Side-chain chemistry of a minibinder against a MarR-type protein

The site on this bacterial HTH marR-type domain-containing protein posed a mixed chemical problem: its helices presented nonpolar side chains among arginines and glutamates, so a binder had to cover oily surface while accommodating nearby charges.

Target sequence: MLQDAQDFLALWKDLINRVVFLEKRYVFCYEDLRLHPSELHVLLAIHNEPEANATRLAARLGVTKGAVSQALKRLEGKGVIIKSVDPSQKNEVTVLFTTVGRRAVESFLTQRSVARQRFHKHLSSLSETEKETLRRFLEEATSFLPLGK

Starting 67-residue minibinder: SEEEGEEALYALSPEELDNMSDEELERFLRERMGEIGFIYAALFRILKFKLGRSFSPSRFAFLMQFL

Here is the predicted structure of the unmutated complex.
């Protein structure tokens, strides 16, 4: 009983640490490209709203225009995007993928799709009772964690 | 469907997300994410606790794009 609880706590802690690690340290690698989470976020925003300008990207990403500008500069230096000036938008910069940039984003999205399908398959293999037990455990285990303030 | 699951989360702008209270986001996750909603809600609470006040709803939505 106590040993089983200790083993479960160790697994729980490991899961939490891995998720925090992803938030802080994740790097996506494609060929010679190394893309940090902030760079991927920008690329995904471009993928989801093609030809968005820097002002629009900053709004979509919830960051400053300066932060977007720095990320775009790094991405351009890595050969994943091209900047284009749009005279009809007060010379706002719009952003397009290079061939390798598009392939890198598509590779990331494919890997994410595979991982999600595997996760859904595991979840679908559980009975409704087992899913309810898992749901209650997660709710109880997190109920004491304060939200904002 | 397009109104449930991760697509519903990604349809919200960072401004819309960050105008939600943490409690509103947790409720959104439970109600709009379908069968996986309880997992996302638990992750949000854990990450908010571990990462602190700087971890916003928009940062959460961004992180979930890797999962």

All structures and effects on binding were computed from models of the complex rather than measured. Each step made one mutation in the parent, the best design up to that point, and only improvements were carried forward.

P14K, in binder helix 2, was predicted to leave complex formation essentially unaffected. The proline had rested against target R60 and L61, whereas the lysine lay against G62, apparently an even exchange.

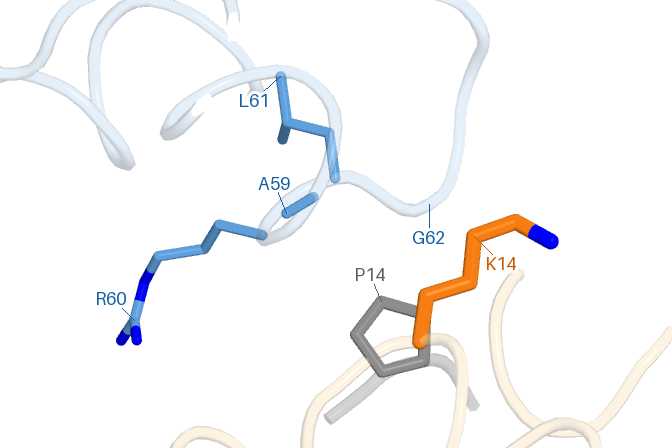
P14K near target A59, R60, L61 and G62, with the old side chain gray, the new one orange and target residues blue. Each close-up shows one of several predicted models, with close polar atoms joined by dashes; the discussion ignores those that don't recur across predictions.

With P14A in place, the binder was expected to bind about as well as the parent. Alanine kept the contact with target L61 and formed a backbone-to-backbone hydrogen bond with R60, suggesting that the proline ring was dispensable.

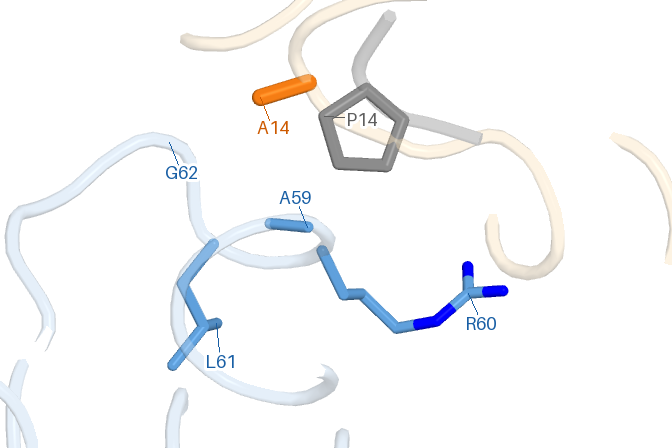
P14A beside target A59, R60, L61 and G62.

E6V, in binder helix 1, left modelled binding much as it was. The glutamate had formed a salt bridge with target R116, which valine only grazed. In this parent, the charge pair seemed to offer little net benefit.

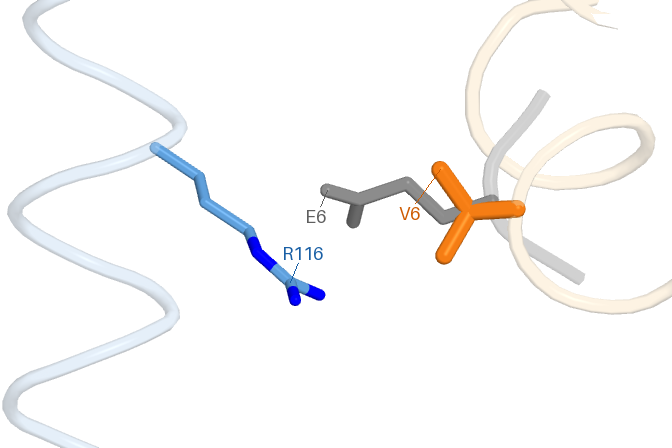
E6V beside target R116.

F66I, in binder helix 5, was predicted to favor complex formation and was carried forward. Isoleucine retained the ring's contacts with target Y26, L40 and F108 but gave up P37, while the backbone of binder Q65 gained a hydrogen bond to target R116. A compact, β-branched side chain may have fitted this nonpolar patch better.

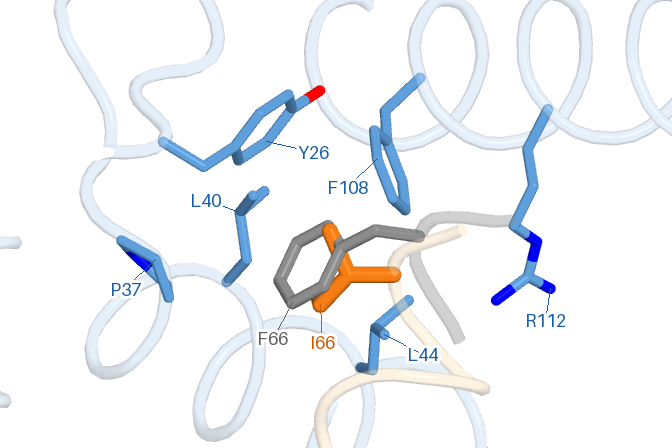
F66I among target Y26, P37, L40 and F108.

With F38V in helix 4, the binder was expected to bind better, and this design became the parent. Phenylalanine had touched target L134, R135 and L138, whereas valine touched only R135. Elsewhere, binder E7 gained a salt bridge to target R116 and binder E6 met target H120, so removing bulk may have let the binder settle more favorably.

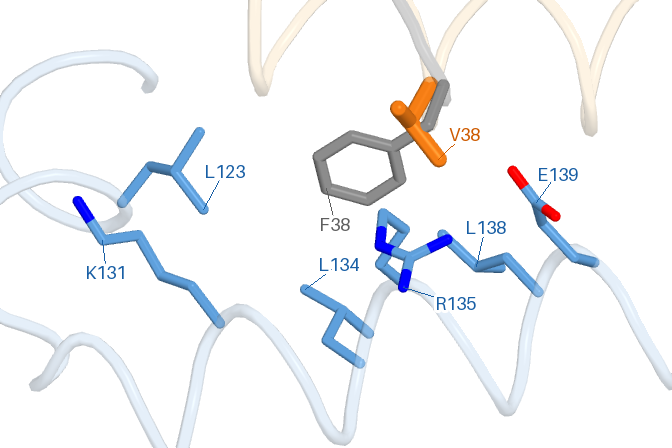
F38V near target L134, R135, L138 and E139.

I66L greatly weakened predicted binding. Leucine still met target Y26 and F108 but lost the L22 contact that isoleucine made in this parent, and binder E6 separated from target R116 and H120. Because the two side chains are isomers, the position of the branch probably mattered more than size.

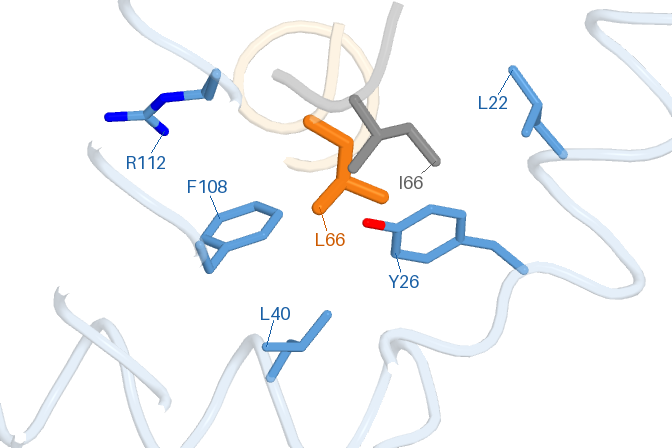
I66L among target L22, Y26, L40 and F108.

E7T, in binder helix 1, disfavored complex formation in the prediction. The glutamate had paired with target R116, while the shorter, neutral threonine found no stable partner. Loss of that salt bridge was a plausible cause.

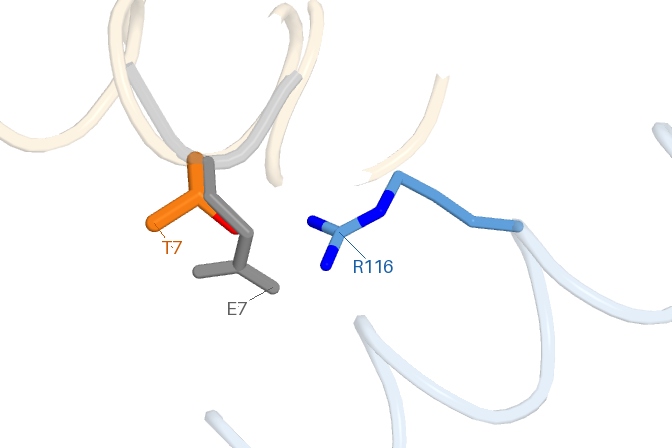
E7T beside target R116.

With P14R in place, the binder was predicted to bind far worse. Contact shifted from target L61 to G62, and binder E6 lost its hold on target R116 and H120. Lysine had also reached G62 without penalty in an earlier parent, so neither positive charge nor the local contact explained the drop.

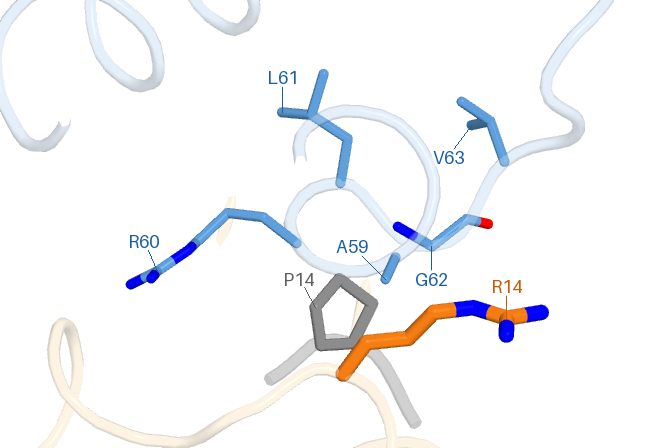
P14R near target R60, L61 and G62, with the old binder laid onto the new pose.

Y10R, in binder helix 1, weakened computed binding. Tyrosine had lain against target R112, but arginine left it and only brushed target N48. Repulsion from the target's R112 and R116 may have turned the new positive charge away.

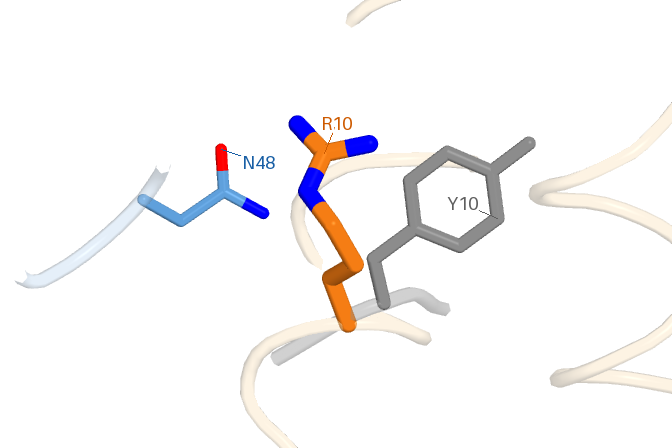
Y10R near target N48, with the old binder laid onto the new pose.

I46R, in binder helix 4, was predicted to disfavor complex formation strongly. Isoleucine had nestled against target W12, I16 and T142, and the mutant could not be placed reliably on the target. The likely difficulty was burying a long, charged side chain in largely nonpolar surroundings.

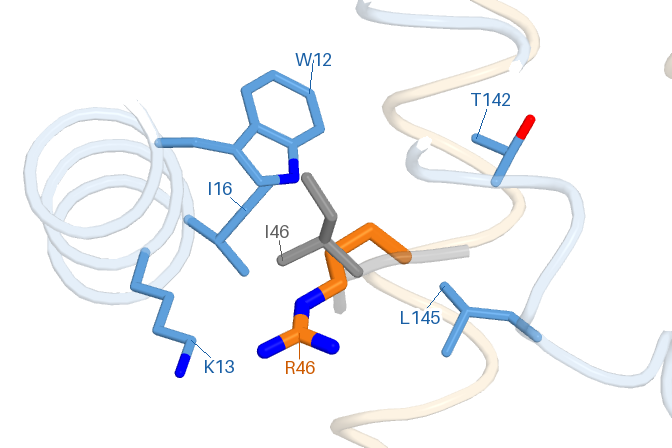
I46R with target W12, I16, T142 and L145.

With F62R in helix 5, the binder was expected to bind worse. The ring had covered target Y26, P37, L40 and H41. Of these, arginine kept only H41, adding hydrogen bonds to that residue and to the backbone of target L61. The polar links apparently did not repay the lost nonpolar contact.

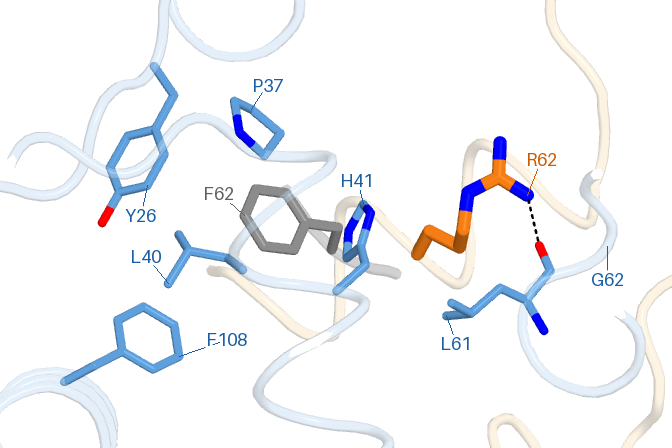
F62R among target Y26, P37, L40, H41 and L61.

I36N, in binder helix 4, sharply weakened modelled binding. Isoleucine had sat against target F119, H120 and L123, while the mutant's placement was too uncertain to assign contacts. An amide is costly to remove from water and probably suited this mostly hydrophobic surface poorly.

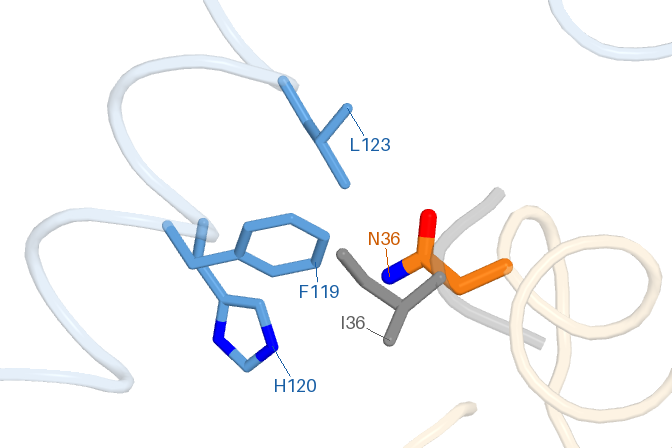
I36N with target F119, H120 and L123.

L43M, also in helix 4, was predicted to leave complex formation about the same. Leucine and methionine each only skimmed target V19, consistent with a lightly engaged position that accepted either nonpolar side chain.

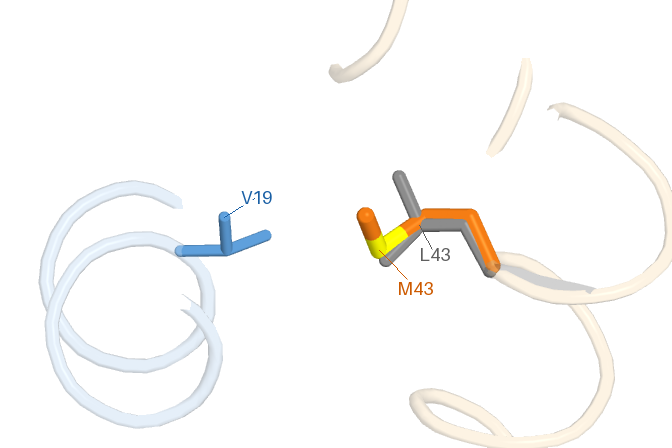
L43M beside target V19.

With E35D in the loop before helix 4, the binder was expected to bind worse. Glutamate had touched target K131 while lying near the like charge of E128, and aspartate formed a salt bridge with K131. That seemingly favorable change did not explain the outcome, although binder E6 also lost its contacts with target R116 and H120.

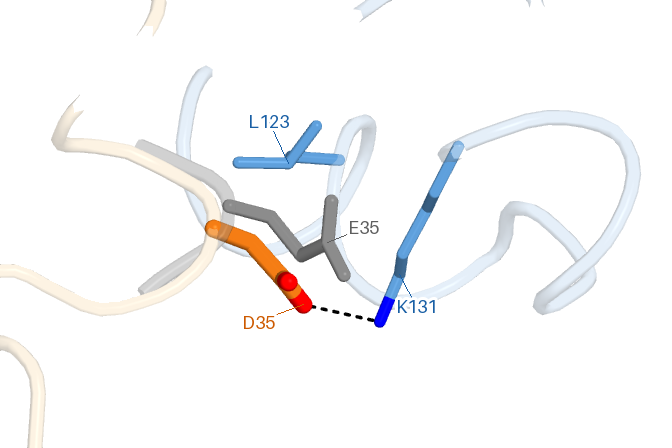
E35D near target L123 and K131.

R59W, in binder helix 5, greatly weakened computed binding. Arginine had formed a salt bridge with target E23, and no dependable arrangement of the complex emerged with tryptophan. The loss of charge pairing, the bulk of the rigid ring, or both could have been responsible.

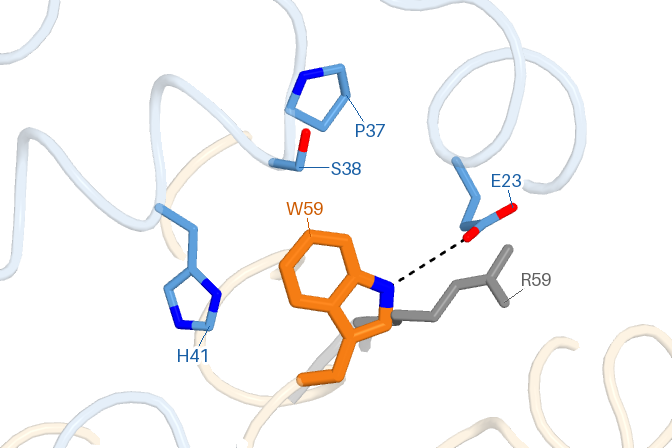
R59W with target E23, P37, S38 and H41.

Y10D was predicted to favor complex formation and joined F66I and F38V in the parent. Where tyrosine had simply leaned on target R112, aspartate formed salt bridges with both R112 and R116. Binder E7 gave up its own bridge to R116, suggesting that a carboxylate reaching both arginines was the more useful arrangement.

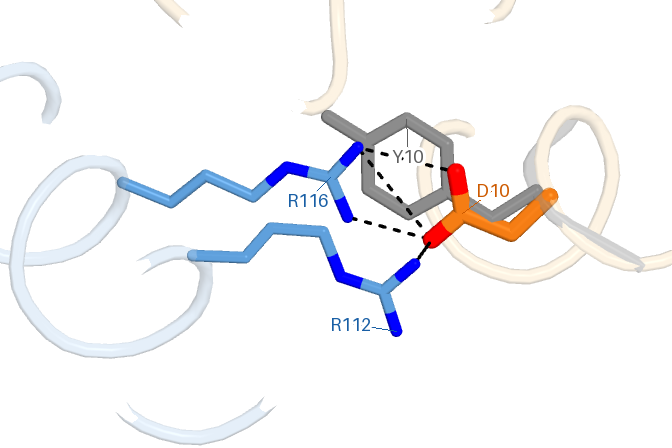
Y10D beside target R112 and R116.

With F49V in helix 4, the binder was expected to bind far worse. Phenylalanine had contacted L145 in the target's C-terminal loop, whereas valine met P146, and binder D22 lost contact with target L147 and G148. The larger side chain may have helped hold this loop against the binder.

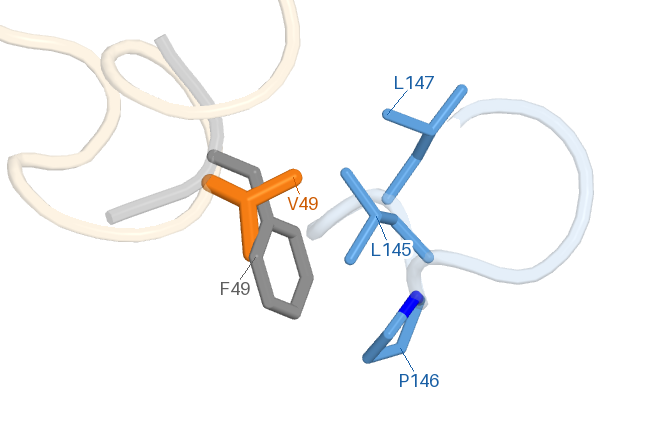
F49V near target L145, P146 and L147.

D10F weakened predicted binding. Phenylalanine still lay against target R112 and R116 but could not form the aspartate's salt bridges. Together with the tyrosine and arginine variants, this implied that negative charge served the position better than an aromatic ring or positive charge.

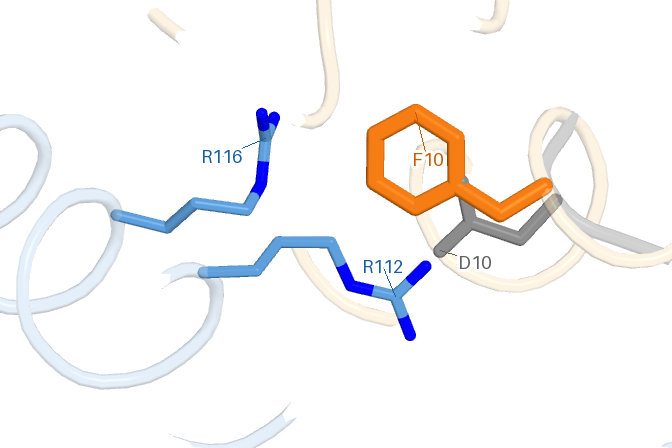
D10F beside target R112 and R116.

The best design overall combined Y10D, F38V and F66I. It was predicted to bind far better than the starting design, with moderate confidence in the modelled interface.

Final sequence: SEEEGEEALDALSPEELDNMSDEELERFLRERMGEIGVIYAALFRILKFKLGRSFSPSRFAFLMQIL

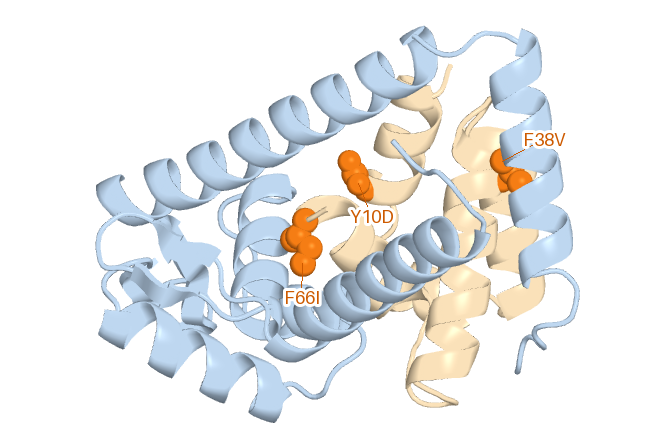
The final complex, with the target pale blue, the binder pale orange and the side chains changed by Y10D, F38V and F66I as orange spheres.

Against this target, the predictions favored a binder with hydrophobic anchors: I36 against target F119, H120 and L123; I46 against target W12 and I16; F49 against target L145; and F62 against target Y26, P37, L40 and H41. Shape also counted. Valine was preferred to phenylalanine at binder position 38, beside target R135, and isoleucine to phenylalanine or leucine at position 66, beside target Y26 and F108.

Around those anchors, the predictions favored complementary charge, with binder D10 facing target R112 and R116 and binder R59 facing target E23. They argued against polar or charged replacements at binder positions 36, 46 and 62, a smaller side chain at 49, arginine at 10 or 14, a shorter acid at 35, threonine at 7, and aromatic rings in place of the charges at 10 and 59.